Client: What is the target, and where does the binder sit?

Consultant: It is YoaA, a DinG family ATP-dependent helicase from Staphylococcus, possibly just one domain. The site spans strands and neighbouring helices, with many hydrophobic side chains and some polar ones.

Client: Here is the target: MGMATYAVVDLETTGNQLDFDDIIQIGITFVRNNQIIDTYHSMIRTNLEIPPFIQALTSIEENMLQQAPYFNQVAQEIYDKIKDCIFVAHNVDFDLNFIKKAFKDCNIQYRPKKVIDTLEIFKIAFPTDKSYH

And the starting minibinder, 69 residues long: NIKEKMEKLLEEIKKYDKEKYKKLKERFEELEKEEEKAKSKKERKKIKEKYRALFYILVVALIELRAKR

In silico complex, binder last:
């Protein structure tokens, strides 16, 4: 019986505009059988300025990215780790669209078989909390 | 507050599977005990990472349990 691995993805970006903004941090937690079986974390270098608002929100400053790889340098490694996983994120269209574009820019077509947005779980568990958007 | 969110996730899990709830609740309580003993900045950072890991485990557990119903 195949047991699914869930890749829970958390991105930080320079902004929310897919066409104009870059991923600057990626964290992935791999869950299977109610256990963490692996993690991945990388800062991602960008040639864009990080707006002060984003620096305050993320605590990521430009000097922290000086030694970070560009996405194309880690793309194959990340792809190999997540290609057979269920893609999971909060407000999943945001993270999914950013990572798909980043892969596409590296000539990798990422097409997860299943995508789950944790927003629905949060609405069930936290019905009176409006801050989960 | 991540702990409040985790407690609410545990209550939802309990509605589907009491045995899984008990096991995950025990892991949560063990982590709370580790937190009480953490003294250094490094130890507290590791505890925060463990809370985040367990949070993801609780979320995925609830996803799986709801898919079975």

Consultant: All structures and binding outcomes here are computational predictions, not assay results. Each mutant is built from and compared with the reference, the best design so far.

Client: What does Ile63→Leu do? In binder helix 3, Ile63 rests against target Ile116 and Ile121.

Consultant: Predicted affinity falls. Leucine reaches the same partners, so the contacts don't explain it; isoleucine's shape may fit better.

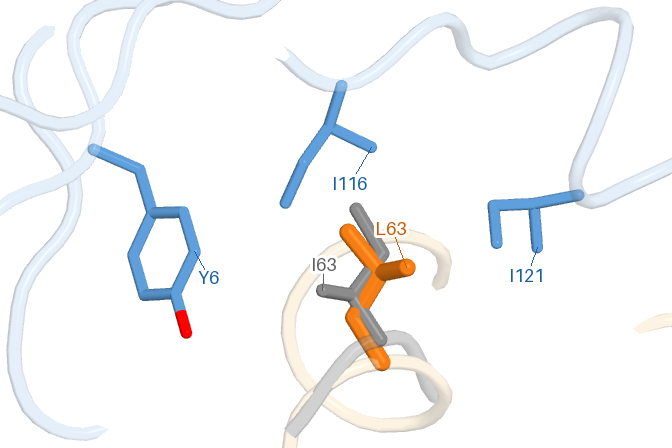
Ile63→Leu near target Tyr6, Ile116 and Ile121, with the old side chain gray, the new orange and target residues blue. The close-ups each come from a single predicted structure, whose polar contacts are dashed; the text follows the consensus of the predictions, so the two can differ.

Client: And Arg52→Lys, also in helix 3? The arginine has no lasting contact with the target.

Consultant: Predicted affinity is essentially unchanged, and Arg52 stays. Lysine finds no steady partner either and preserves the charge.

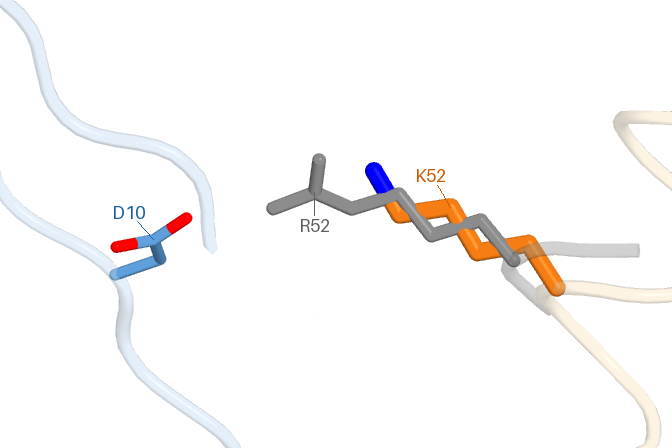
Arg52→Lys with target Asp10.

Client: Arg27, in helix 2, hydrogen-bonds to the backbone of target Asn34. What about Arg27→Pro?

Consultant: The modelled interface deteriorates. That bond disappears, as does binder Glu12's contact with target Ala125. Proline may also distort the helix.

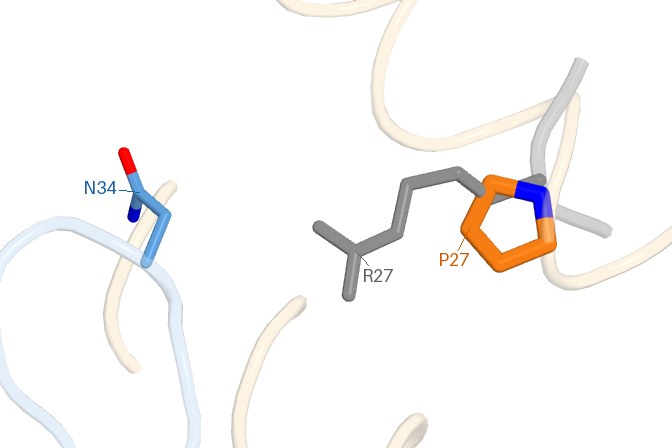
Arg27→Pro with target Asn34.

Client: Leu9, in helix 1, lies against target Ala125 and Phe126. How does Leu9→Ser fare?

Consultant: Predicted affinity falls sharply. Serine only grazes target Phe122 and Phe126, the binder shifts, and its Lys5 leaves Phe126. A small polar group probably cannot fill this hydrophobic patch.

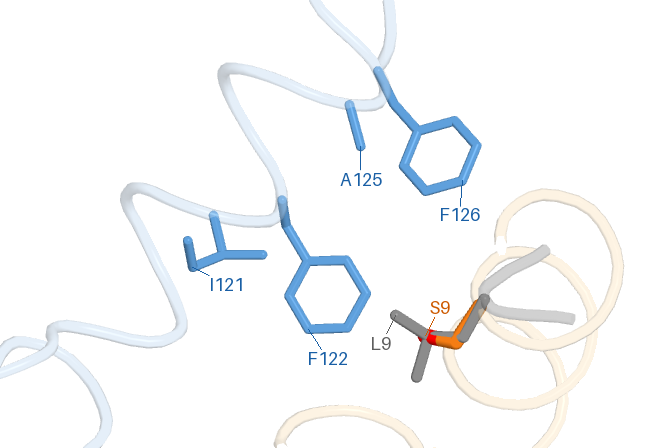
Leu9→Ser with target Ile121, Phe122, Ala125 and Phe126.

Client: And Leu9→Met, at that same patch?

Consultant: Predicted affinity falls. Methionine meets target Phe122 instead of Ala125 and Phe126, suggesting that hydrophobicity alone is insufficient.

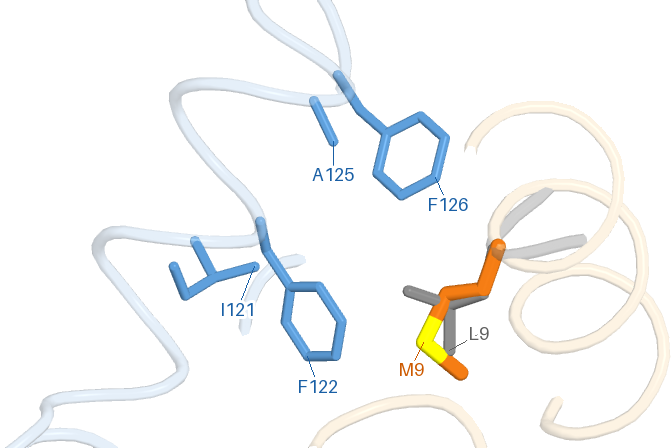
Leu9→Met with target Ile121, Phe122, Ala125 and Phe126.

Client: Glu12, in helix 1, touches target Ile124 and Ala125. What does Glu12→Tyr do?

Consultant: The modelled interface holds about level, so Glu12 stays. Tyrosine contacts target Ala125 and Phe126. Binder Leu9 gains target Phe122 and binder Leu62 gains Ala125, while binder Lys5 loses Phe126; these changes may cancel.

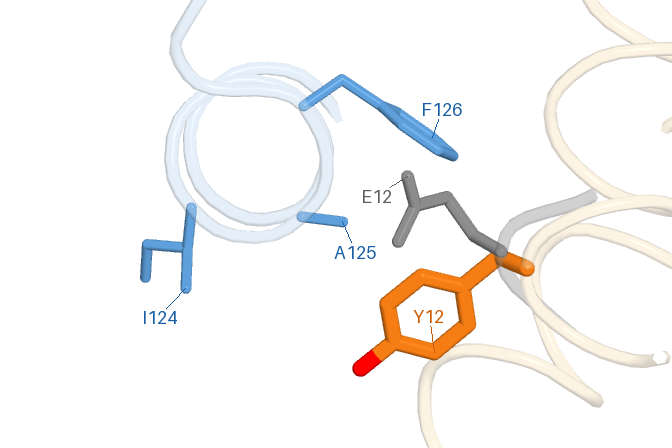
Glu12→Tyr with target Ile124, Ala125 and Phe126.

Client: Tyr56, in helix 3, sits on the target's strands at Val8 and Thr29. What about Tyr56→Asn?

Consultant: Predicted affinity rises, and this mutant becomes the reference. Asparagine hydrogen-bonds to Thr29, whose hydroxyl may suit a compact amide better than a bulky ring.

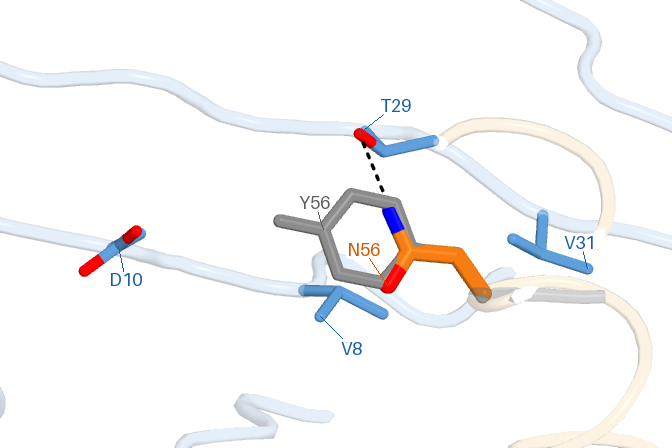
Tyr56→Asn with target Val8, Asp10, Thr29 and Val31.

Client: And Leu9→Ile, where leucine meets target Ala125 and Phe126?

Consultant: The modelled interface deteriorates. Like methionine, isoleucine contacts target Phe122 instead. Leucine's particular shape seems to matter.

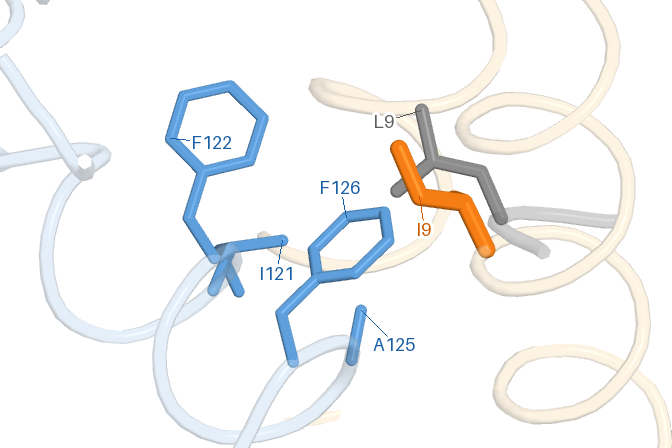
Leu9→Ile with target Ile121, Phe122, Ala125 and Phe126.

Client: Glu64, in helix 3, leans on target Tyr6 and now hydrogen-bonds to it. What follows from Glu64→Ile?

Consultant: A steep fall in predicted affinity. The binder can no longer be placed reliably. Isoleucine's side chain cannot accept a hydrogen bond, a plausible cause.

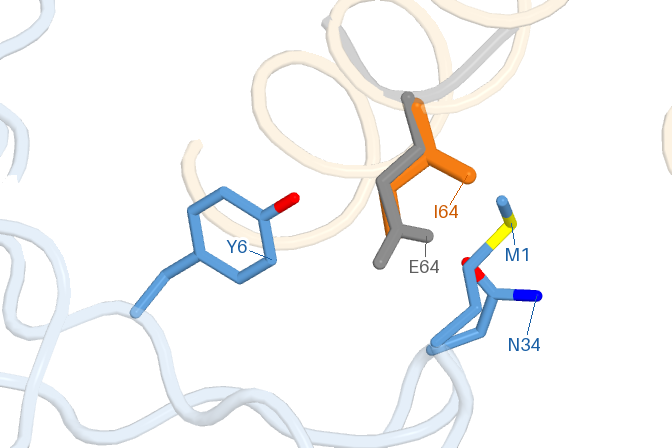
Glu64→Ile with target Met1, Tyr6 and Asn34.

Client: What about Arg27→Thr, replacing the arginine bonded to target Asn34's backbone?

Consultant: Predicted affinity falls greatly, leaving the binder's placement uncertain. Threonine, like proline, lacks arginine's reach and is less suited to helices; either could contribute.

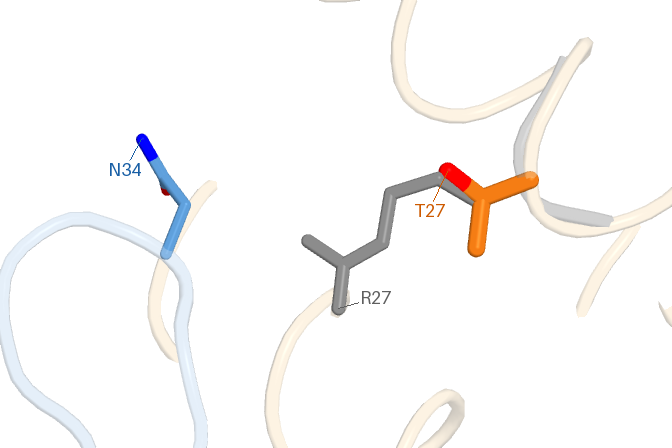
Arg27→Thr with target Asn34, the mutant overlaid on the earlier design's pose.

Client: Binder Lys5 touches target Phe126, and binder Val59 touches target Thr118. How does Lys5→Gln/Val59→Ala fare?

Consultant: The modelled interface deteriorates severely. Glutamine meets target Phe122, alanine retains Thr118, and the binder shifts, its Arg66 losing target Ile124. Shorter side chains may loosen the fit, but neither substitution can be blamed separately.

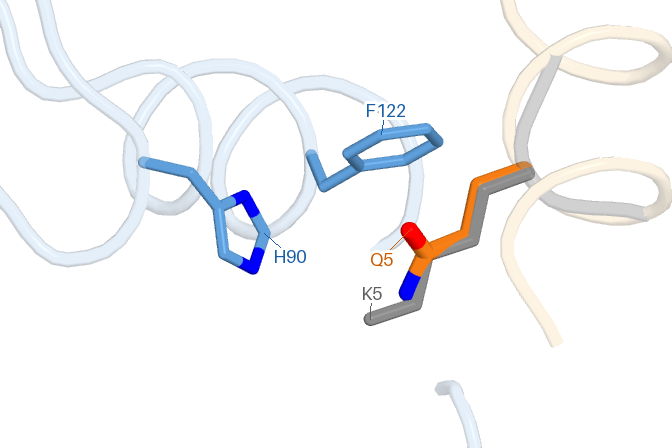
Lys5→Gln with target His90 and Phe122, the old binder overlaid on the new pose.

Client: And Glu64→Asp, at the hydrogen bond to target Tyr6?

Consultant: Predicted affinity falls sharply. Aspartate scarcely reaches Tyr6, although binder Lys20 gains packing against target Asn34. The charge is unchanged, so glutamate's extra length probably matters.

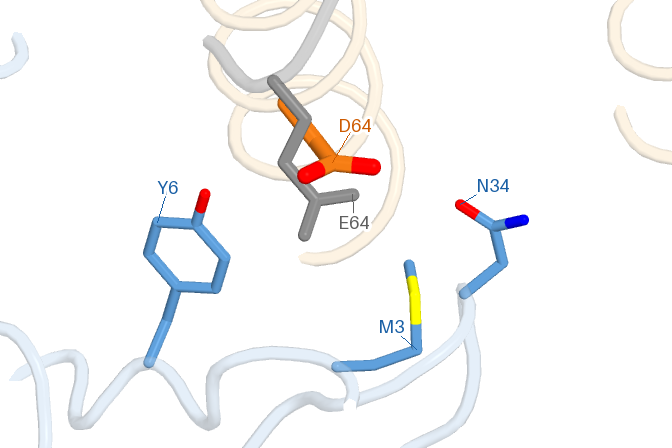
Glu64→Asp with target Met3, Tyr6 and Asn34.

Client: Leu62, in helix 3, rests on target Ile121. What does Leu62→Phe do?

Consultant: The modelled interface deteriorates. The ring keeps Ile121 and adds target Ala125, but binder Glu12 loses target Ile124. The extra bulk may crowd its neighbours.

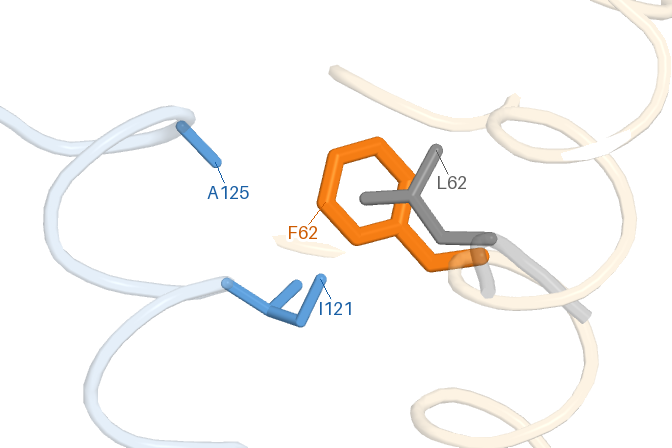
Leu62→Phe with target Ile121 and Ala125.

Client: Ile57, in helix 3, lies along target Asn34, Gln35 and Ile36. What about Ile57→Phe?

Consultant: The modelled interface improves, making this the reference. Phenylalanine keeps those partners and adds target Val31, perhaps covering the hydrophobic strand surface better. Binder Asn56 gains contact with target Val8 and a hydrogen bond to target Asp10. Meanwhile, binder Glu12 loses target Ile124 and binder Arg27 loses its Asn34 bond, so that bond appears dispensable here.

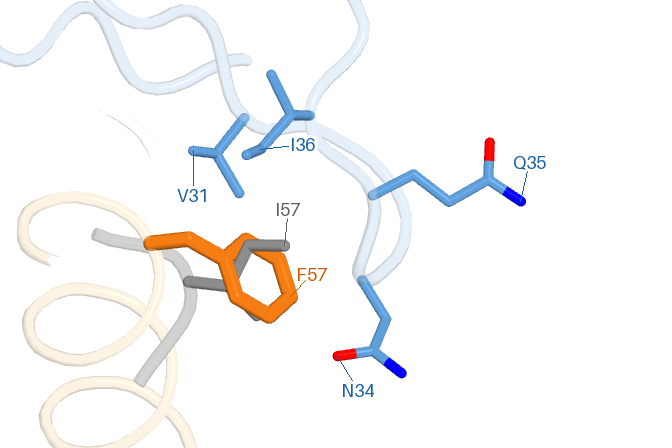
Ile57→Phe with target Val31, Asn34, Gln35 and Ile36.

Client: Binder Ala53 skims target Thr29, Ile36 and Thr39, a helical turn from Phe57 and the contacts you describe. And Ala53→Glu/Phe57→Val?

Consultant: Predicted affinity rises, and both substitutions enter the reference. Glutamate settles against Ile36 and Thr39, probably through its longer reach, while valine retains target Val31, Asn34 and Ile36. Binder Arg27 regains its bond, binder Lys5 trades a salt bridge with target Asp129 for a hydrogen bond to target Tyr132, and binder Asn56 loses Asp10. Neither substitution can take the credit alone.

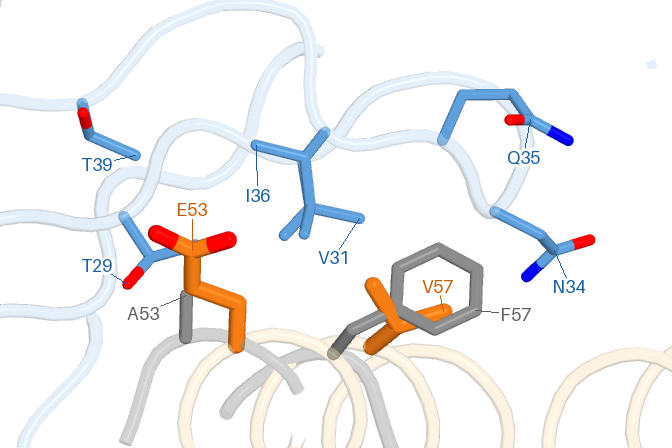
Ala53→Glu/Phe57→Val with target Thr29, Val31, Asn34, Gln35, Ile36 and Thr39.

Client: Binder Lys8 touches target Phe126, while binder Arg66 forms a salt bridge with target Glu120 and touches target Ile124. What does Lys8→Arg/Arg66→Ile do?

Consultant: Predicted affinity falls. Arg8 keeps Phe126, but Ile66 only brushes target Ile121, and binder Lys5 loses its Tyr132 bond. The missing salt bridge is a plausible cause, though the pairing leaves that unproven.

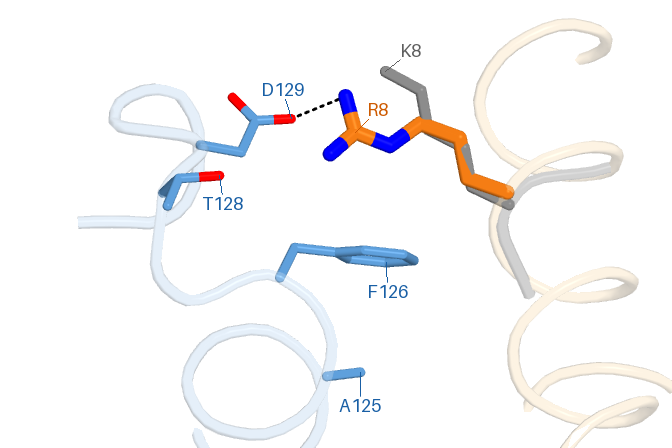
Lys8→Arg with target Ala125, Phe126, Thr128 and Asp129.

Client: And Asn56→Phe, where asparagine contacts target Val8 and hydrogen-bonds to target Thr29?

Consultant: The modelled interface deteriorates greatly. Phenylalanine keeps only Val8, binder Val57 loses target Val31, and binder Lys5 loses target Tyr132. As with tyrosine, a large ring seems less suitable here than a small amide.

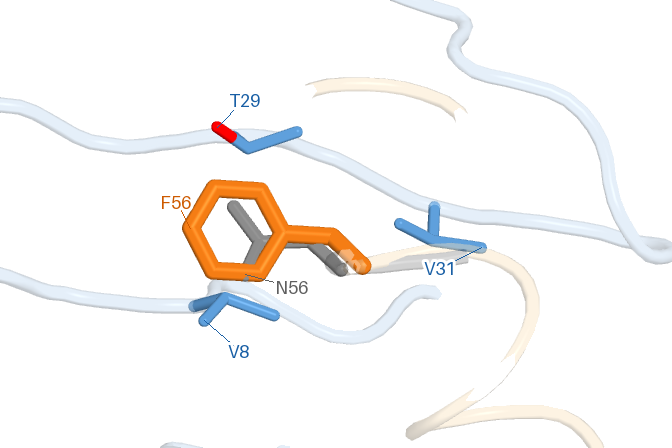
Asn56→Phe with target Val8, Thr29 and Val31.

Client: Which design is best overall?

Consultant: The one carrying Ala53→Glu/Tyr56→Asn/Ile57→Val relative to the start, with far higher predicted affinity and a confidently modelled interface.

Its sequence is: NIKEKMEKLLEEIKKYDKEKYKKLKERFEELEKEEEKAKSKKERKKIKEKYRELFNVLVVALIELRAKR

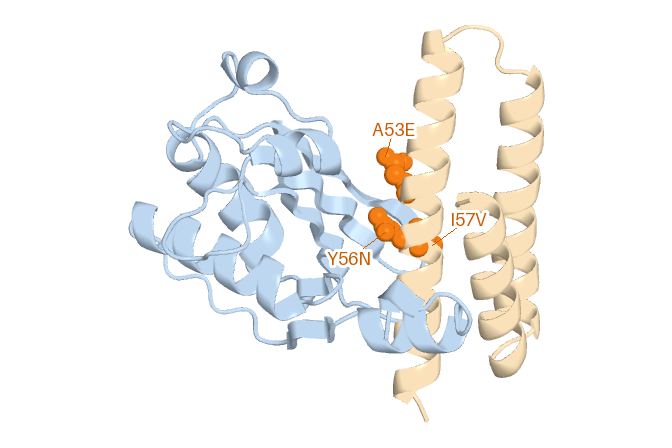
The final complex, with the target pale blue, the binder pale orange and side chains differing from the start as orange spheres.

Client: So what does this target want from a binder?

Consultant: The predictions favor closely fitted hydrophobic side chains against the target's helices: Leu9 on target Ala125 and Phe126, with Leu62 and Ile63 around target Ile121. Binder Phe55, Val59 and Val60 extend that hydrophobic face, though none is varied alone.

Across the strands, they favor a small hydrogen-bonding residue at binder position 56 and a glutamate at 64, long enough to reach target Tyr6. Position 57 suits a hydrophobe that meets target Val31, either phenylalanine or valine paired with Glu53. Arginine is favored at 27, beside target Asn34, and more tentatively at 66, opposite target Glu120.

They disfavor rings at 56 and 62, shorter side chains at 27 and 64, and serine at 9. Even conservative hydrophobic swaps at 9 and 63 lower predicted affinity, so shape appears to matter alongside chemistry.